# Side-chain substitutions in a minibinder against a redoxin domain protein

Target, a redoxin domain-containing protein from Flavobacteriia: MQPTKLDKQLFLELIHDFENLRQWVYKGNKPAIIHFTAEWCAPCNEMRERLQKLAVEYNGAVEFYEVNVDEEEELAIEFGIVNIPSVLFIPEHGEPMMQPGPVAEQVLKGVIDKVLLELFRSAG

Starting binder, 67 residues: GIFDEEKYLIIIPANLDEEDQELFFELIKKLNPESRKEAYEAYERYKKTGDKKEYIKSLKEILKKLQ

Computed backbone of the complex, before any changes:
Amino acid sequence: MQPTKLDKQLFLELIHDFENLRQWVYKGNKPAIIHFTAEWCAPCNEMRERLQKLAVEYNGAVEFYEVNVDEEEELAIEFGIVNIPSVLFIPEHGEPMMQPGPVAEQVLKGVIDKVLLELFRSAG
Amino acid sequence: GIFDEEKYLIIIPANLDEEDQELFFELIKKLNPESRKEAYEAYERYKKTGDKKEYIKSLKEILKKLQ
Repeated sequence: MQPTKLDKQLFLELIHDFENLRQWVYKGNKPAIIHFTAEWCAPCNEMRERLQKLAVEYNGAVEFYEVNVDEEEELAIEFGIVNIPSVLFIPEHGEPMMQPGPVAEQVLKGVIDKVLLELFRSAG
Repeated sequence: GIFDEEKYLIIIPANLDEEDQELFFELIKKLNPESRKEAYEAYERYKKTGDKKEYIKSLKEILKKLQ
């Protein structure tokens, strides 16, 4: 499974309309993860592989996205991205959470299982 | 940008054992704007000192307040 590549317009449509809203309002109906990356970023290749594996494992319970910071400079500026890889964790309800730097697979699974999906299940 | 580091930034400590990982995940689920600021300040001290035990102690204290 490949993560959906986001440009600014698709971000505004699927994630959060930061042009019209002052407060975070997530537009999706399930938790999401956004990987901020670039083609020149060697550690990002390992992150991409980890996220692709998890996308298969979680079978659509979590949406997986990717933003290329060289192509989407405005998004990178809006999120204050100074290091890549960086990972944005988006619960279905509540505030997003940014983790700069590479994230080990077992930590990614822990956040998904304990934070994202537990929050999703608790909201039911 | 639209992100305030103190409001949205989480910093997952490297090389946590299982007990400390569970503590960290429990804390993340309960954070509010005030406790996020406290956690961020603890991380900034940890970044300067390298004292991982003191950082984890600070996170435990924050979690205790949230219970």

The site spanned a target strand around M97–P100 and helical surfaces around E78–F79 and V107–V115. The binder's N-terminal loop ran past target E78 and F79 and along the strand, while its first helix lay against the target's V107–V115 stretch. All structures were computed, and each effect on binding was inferred from a model's assessment of the predicted interface rather than measured. Each variant was made from, and compared with, the best design so far, called the working design.

## 1. Q21N

Q21N, in the binder's first helix, left predicted binding about the same. The glutamine had only grazed target Q106, and the shorter asparagine grazed target V107 instead, suggesting that neither amide contributed much. A backbone hydrogen bond from binder I2 to target E78 also disappeared. The starting binder remained the working design.

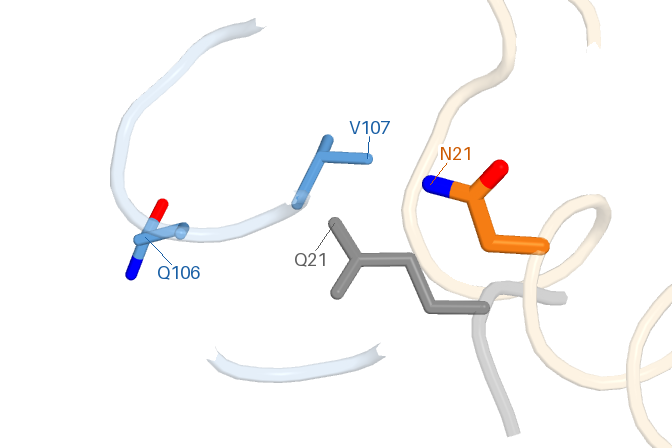
Q21N near target Q106 and V107, with the old side chain in gray, the new one in orange and target residues in blue. In every panel, a dashed line is a polar contact in that particular model; the text counts only contacts that most of the models share.

## 2. Y8W and R36E

Together, Y8W and R36E came out behind in the prediction. Binder Y8, in the loop, had hydrogen-bonded to target E95, packed against E95 and P96, and paired its backbone with M98. Binder R36, in the second helix, had only brushed target M97. The variant could not be placed reliably, and either the larger ring or the reversed charge might have been responsible. Neither was kept.

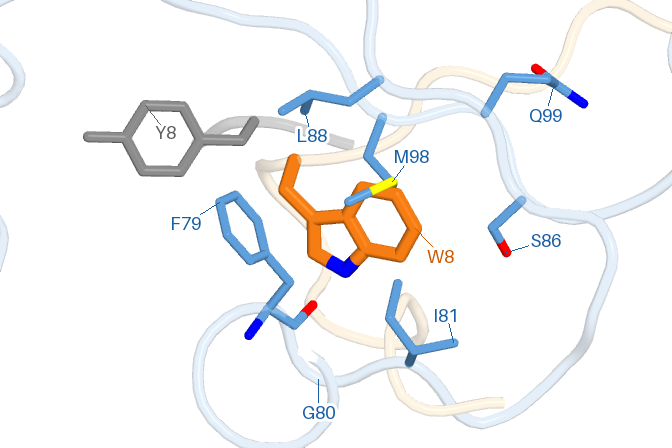
Y8W laid onto the earlier pose, near target F79, G80, I81, M98 and Q99.

## 3. E22D

The variant carrying E22D scored about level with the working design. Aspartate at this first-helix position preserved the salt bridge to target K114, so a shorter acid apparently served equally well. The working design retained E22.

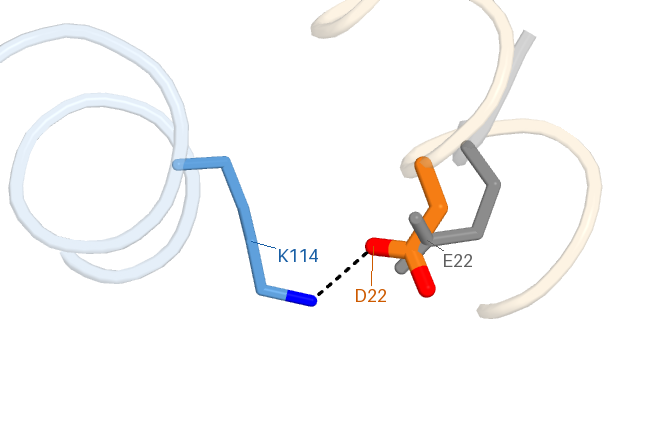
E22D beside target K114.

## 4. Y8H

Y8H made little difference to predicted binding and was not adopted. Histidine reproduced the tyrosine's hydrogen bond to target E95, its packing on E95 and P96, and its backbone bond to M98. Both side chains offer a flat ring with a hydrogen-bond donor, which may explain their equivalence.

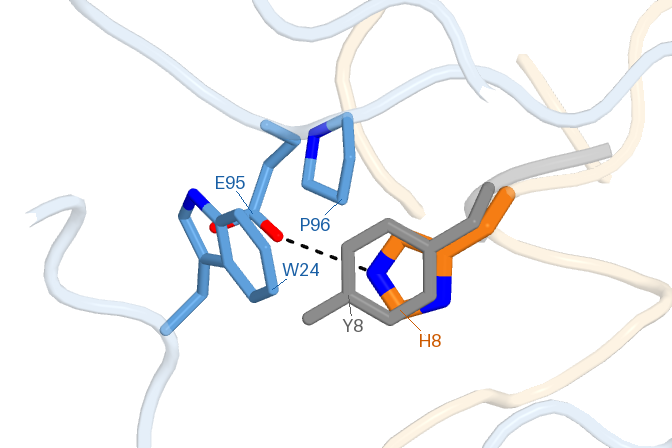
Y8H with target W24, E95 and P96.

## 5. F3E

F3E was expected to hurt binding and was discarded. Near the start of the binder's loop, F3 had rested against target W24, F79 and P96 and formed a backbone hydrogen bond with E78. No dependable pose emerged with glutamate, plausibly because a charge was ill suited to this nonpolar patch next to an acidic residue.

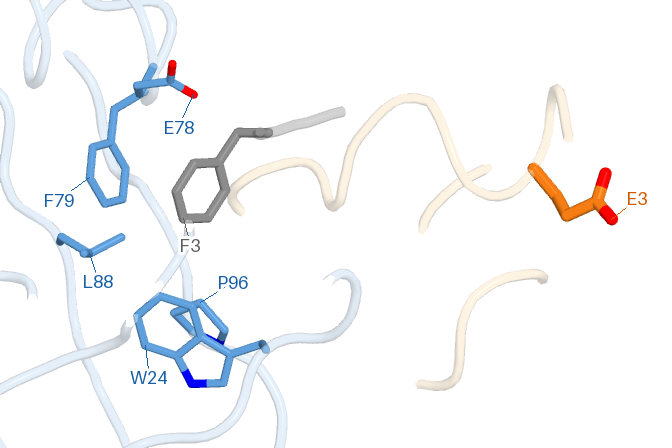
F3E overlaid on the earlier pose, with target W24, E78, F79, L88 and P96.

## 6. L9V and F25Y

Predicted binding was weaker with L9V and F25Y, and both were dropped. Binder L9 had contacted target M98 and P100, while F25, in the first helix, had covered target G110, V111, K114 and V115. The variant's placement was uncertain. Valine shortens the side chain and tyrosine adds a hydroxyl over a largely nonpolar surface, but their effects could not be separated.

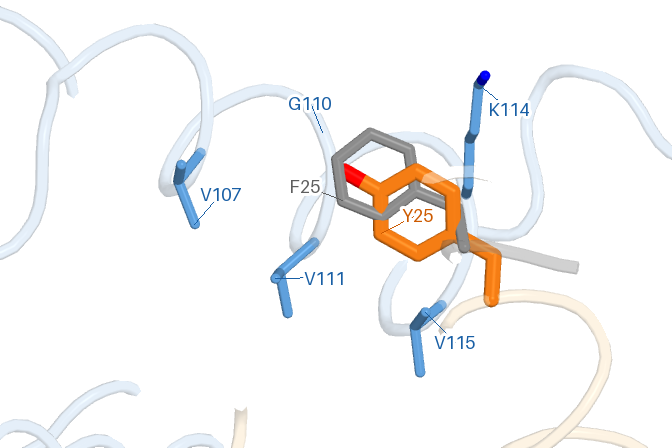
F25Y with target V107, G110, V111, K114 and V115.

## 7. I2F and I11G

The loop substitutions I2F and I11G came out ahead in the prediction, and this variant became the working design. Binder I2 had packed on target F18, E78 and F79. Phenylalanine kept F18 and F79 and reached H16 and W24, although the contacts with E78, including the hydrogen bonds, were absent from this model. Glycine gave up the packing of binder I11 on target P100 and merely skimmed Q99.

Elsewhere, binder I10 gained contact with target F89 and Q99, binder Q21 settled onto target V107, and binder L9 left target M98. A ring among aromatic neighbors or a more flexible loop could have helped, but neither substitution was tested alone.

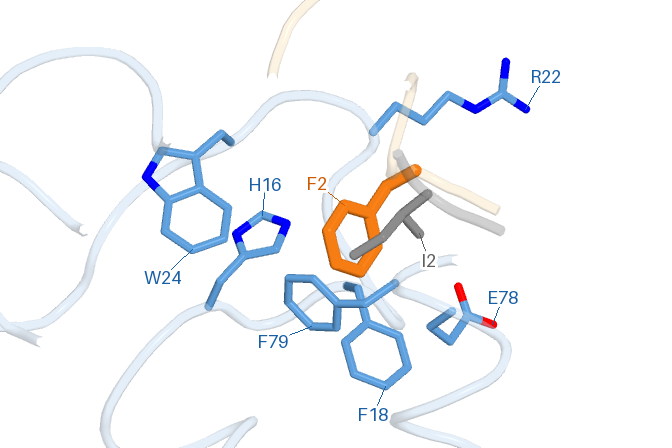
I2F with target H16, F18, R22, W24, E78 and F79.

## 8. L9E

With L9E, the binder scored far below the working design, which kept its leucine. That residue had packed on target P100, and the glutamate variant yielded no trustworthy pose. A carboxylate was probably a poor partner for the nonpolar proline ring.

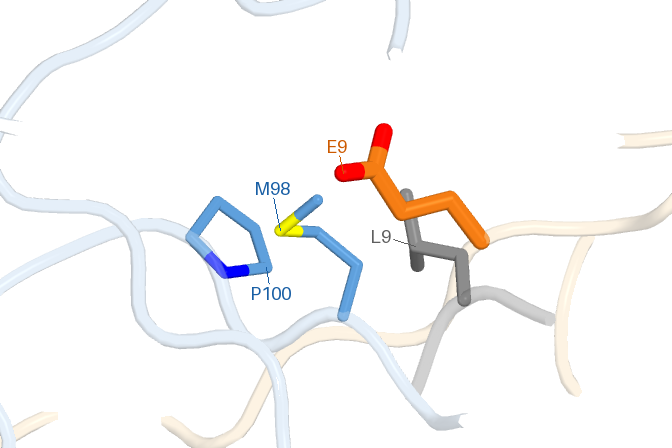
L9E near target M98 and P100.

## 9. Q21I and K29W

Combining Q21I and K29W in the first helix made predicted binding much weaker, and neither was retained. Binder Q21 had lain against target V107, and binder K29 against target V115. More hydrophobic side chains might have seemed suited to these valines, yet the model could not position the binder with confidence. The earlier contacts did not explain the loss.

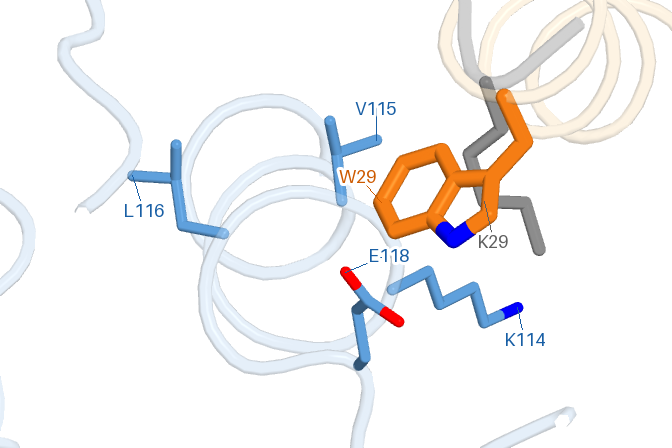
K29W placed on the earlier pose, with target K114, V115, L116 and E118.

## 10. E22V

E22V fell far behind in the prediction and was set aside. Binder E22 had both packed against target K114 and formed a salt bridge with it. Valine cannot pair with that charge, and the variant lacked a reliable pose. Given the tolerance of aspartate earlier, loss of the acid was a likely cause.

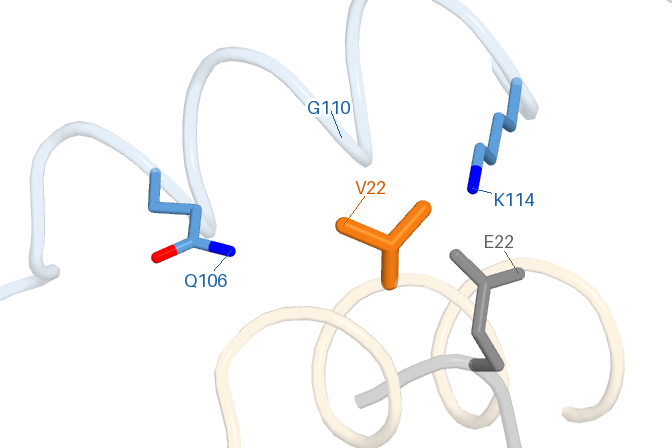
E22V superimposed on the earlier pose, near target Q106, G110 and K114.

## 11. E22M

E22M was expected to hurt binding substantially and was rejected. Methionine is long and flexible enough, in principle, to mimic glutamate's packing on target K114, but the binder's position was again unresolved. Together with the aspartate and valine results, this suggested that charge mattered more than length here.

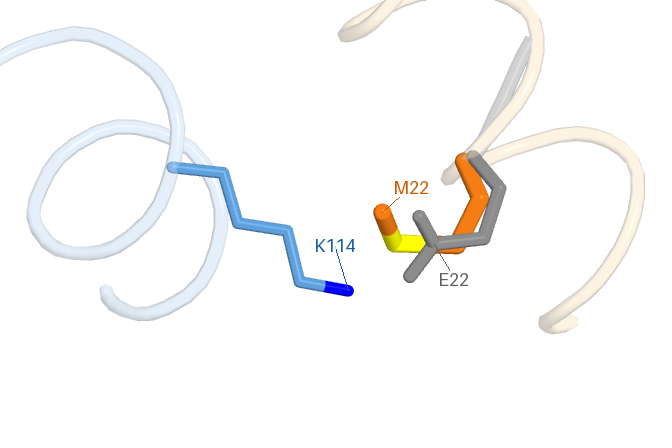
E22M on the earlier pose, beside target K114.

## 12. K7E and K29R

The pairing of K7E with K29R scored well below the working design and was not carried forward. Binder K7, in the loop, had made only glancing contact with target E95, while binder K29 had packed on target V115. No convincing pose was obtained. Repulsion between the new glutamate and target E95 was possible, but the arginine could not be ruled out.

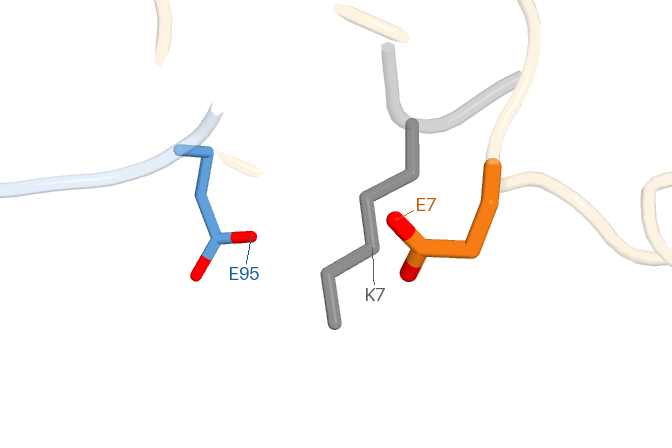
K7E laid onto the earlier pose, near target E95.

## 13. I28M

Predicted binding was much stronger with I28M, which joined I2F and I11G in the working design. At this first-helix position, isoleucine had reached only target V115. Methionine kept that contact and extended to target F89, M97 and V111. Its longer, unbranched side chain probably filled a hydrophobic recess between the target's helix and strands. The gain came even though binder F25 lost contact with target V107 and binder K29 moved near the like-charged target R121.

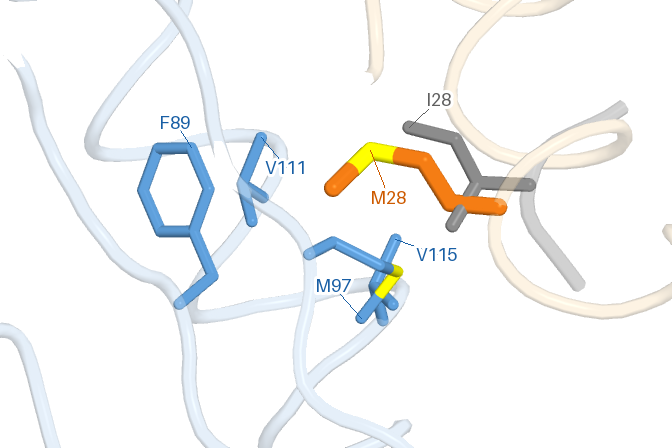
I28M with target F89, M97, V111 and V115.

## 14. Y8N

Y8N came out far behind in the prediction, so the tyrosine stayed. Binder Y8 had contacted target E95 and P96 and bonded to the M98 backbone, whereas the asparagine variant had no well-defined pose. Asparagine can donate a hydrogen bond, but it lacks the ring shared by tyrosine and histidine, suggesting that polarity alone was insufficient.

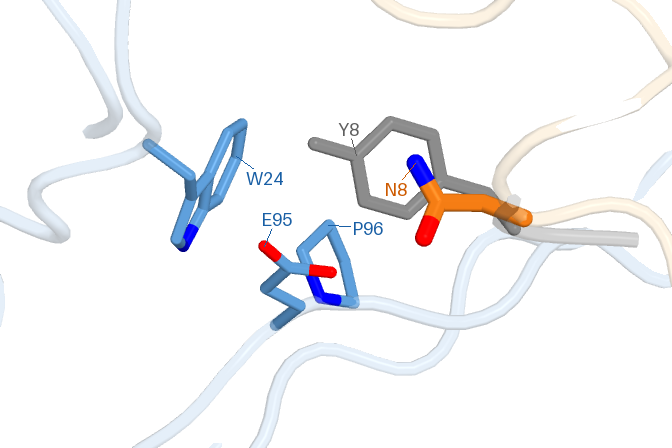
Y8N near target W24, E95 and P96.

## 15. L23Y

L23Y, in the first helix, weakened predicted binding and was not kept. Neither leucine nor tyrosine touched the target consistently, so any effect was presumably indirect. Binder K29 moved away from target R121 and gained packing and a salt bridge with E118, but binder M28 lost contact with target F89. That lost packing may have outweighed the improved charge pairing.

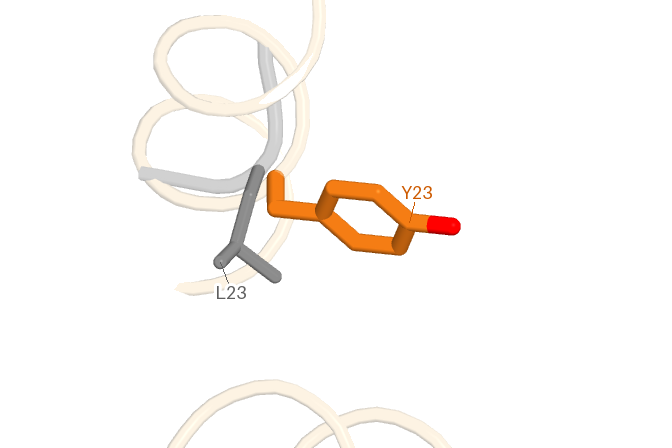
L23Y, with no target residue close enough to be drawn.

## 16. Y8N and E22V

Introduced together, Y8N and E22V scored far below the working design and were discarded. The binder shifted on the target. Its N8 only brushed target Q23, W24, E95 and P96, without the tyrosine's hydrogen bonds, and its V22 packed on target V107 and G110 in place of the K114 salt bridge.

Binder L9 moved from target P100 to F79 and P96, binder I10 gained contact with target E95, and binder F2 and F3 lost their backbone bonds to target E78. Each substitution had also fared badly alone, and the new contacts apparently did not compensate.

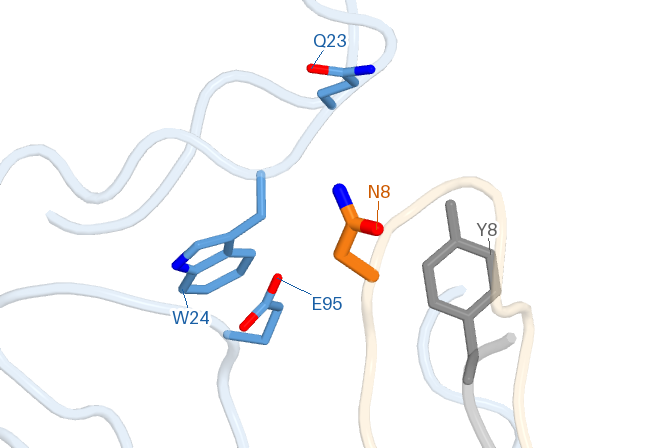
Y8N with the old binder laid onto the new pose, near target Q23, W24 and E95.

## 17. L9E

Tested in the design containing M28, L9E again made predicted binding much weaker and was dropped. Replacing the leucine that rested on target P100 left the binder's placement in doubt. The added packing in the helix evidently did not offset a charge at this loop position.

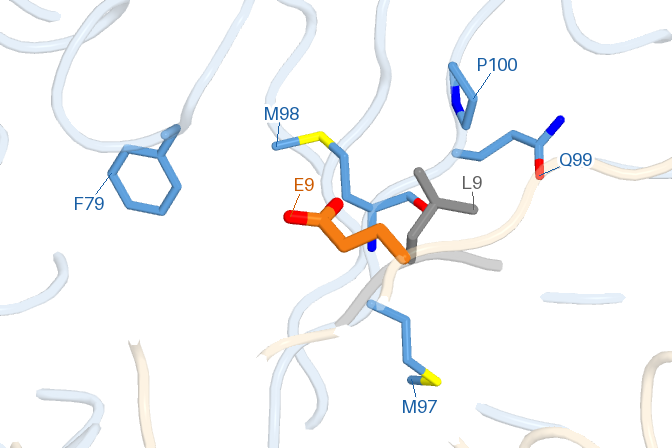
L9E overlaid on the earlier pose, with target F79, M97, M98, Q99 and P100.

## 18. I12S

The loop substitution I12S was expected to hurt binding greatly, and the working design was unchanged. Binder I12 had packed on target Q99 and V107 and hydrogen-bonded to Q99 through its backbone, whereas serine scarcely reached Q99. Binder L9 and P13 gained contacts with target M98 and V107, respectively. However, the Y8 hydrogen bond to target E95, the I10 backbone bond to target M98 and the M28 contact with target F89 all disappeared. The isoleucine therefore seemed to steady the interface beyond its immediate neighbors.

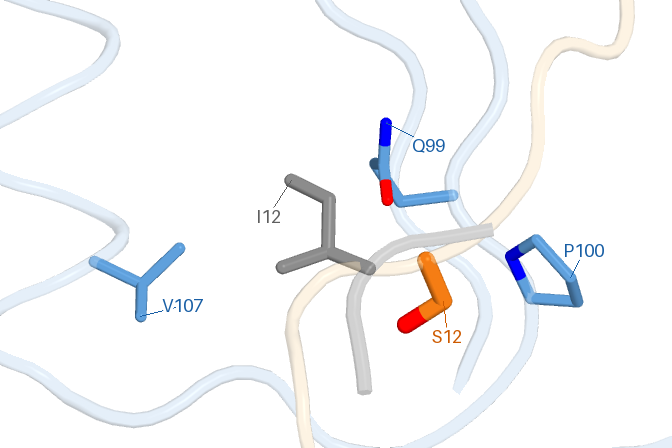
I12S with target Q99, P100 and V107.

## The final design and the target's preferences

The best design carried I2F, I11G and I28M. It had a confidently modelled interface and came out far ahead of the starting binder in the prediction.

Final sequence: GFFDEEKYLIGIPANLDEEDQELFFELMKKLNPESRKEAYEAYERYKKTGDKKEYIKSLKEILKKLQ

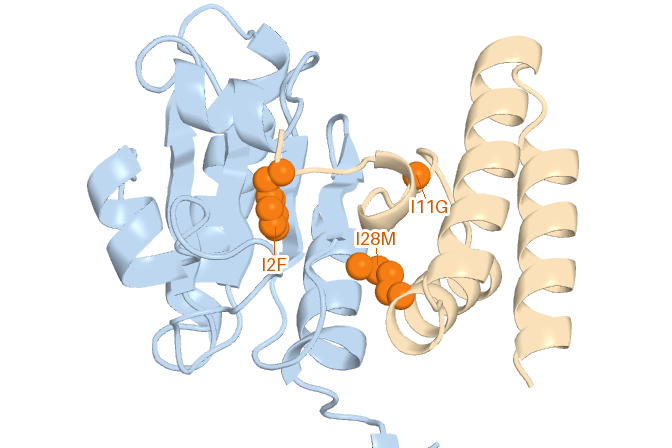
The final complex, with the target in pale blue, the binder in pale orange and side chains that differ from the start as orange spheres.

Along the binder's loop, the predictions favored backbone hydrogen bonds from positions 2 and 3 to target E78, from 8 and 10 to M98, and from 12 to Q99. The preferred side chains were phenylalanine at 3 against target F79, tyrosine or histidine at 8 beside E95 and P96, leucine at 9 on P100, and isoleucine at 12 against Q99 and V107. Phenylalanine at 2 and glycine at 11 were supported only as a pair.

In the binder's first helix, the predictions favored an acid at 22 opposite target K114 and methionine at 28 reaching F89, M97, V111 and V115. Binder F25 covered the adjacent helical surface, although it was never varied alone. The predictions argued against glutamate at binder positions 3 or 9, asparagine at 8, serine at 12, nonpolar residues at 22, and tyrosine at 23, even though that position lay outside the interface.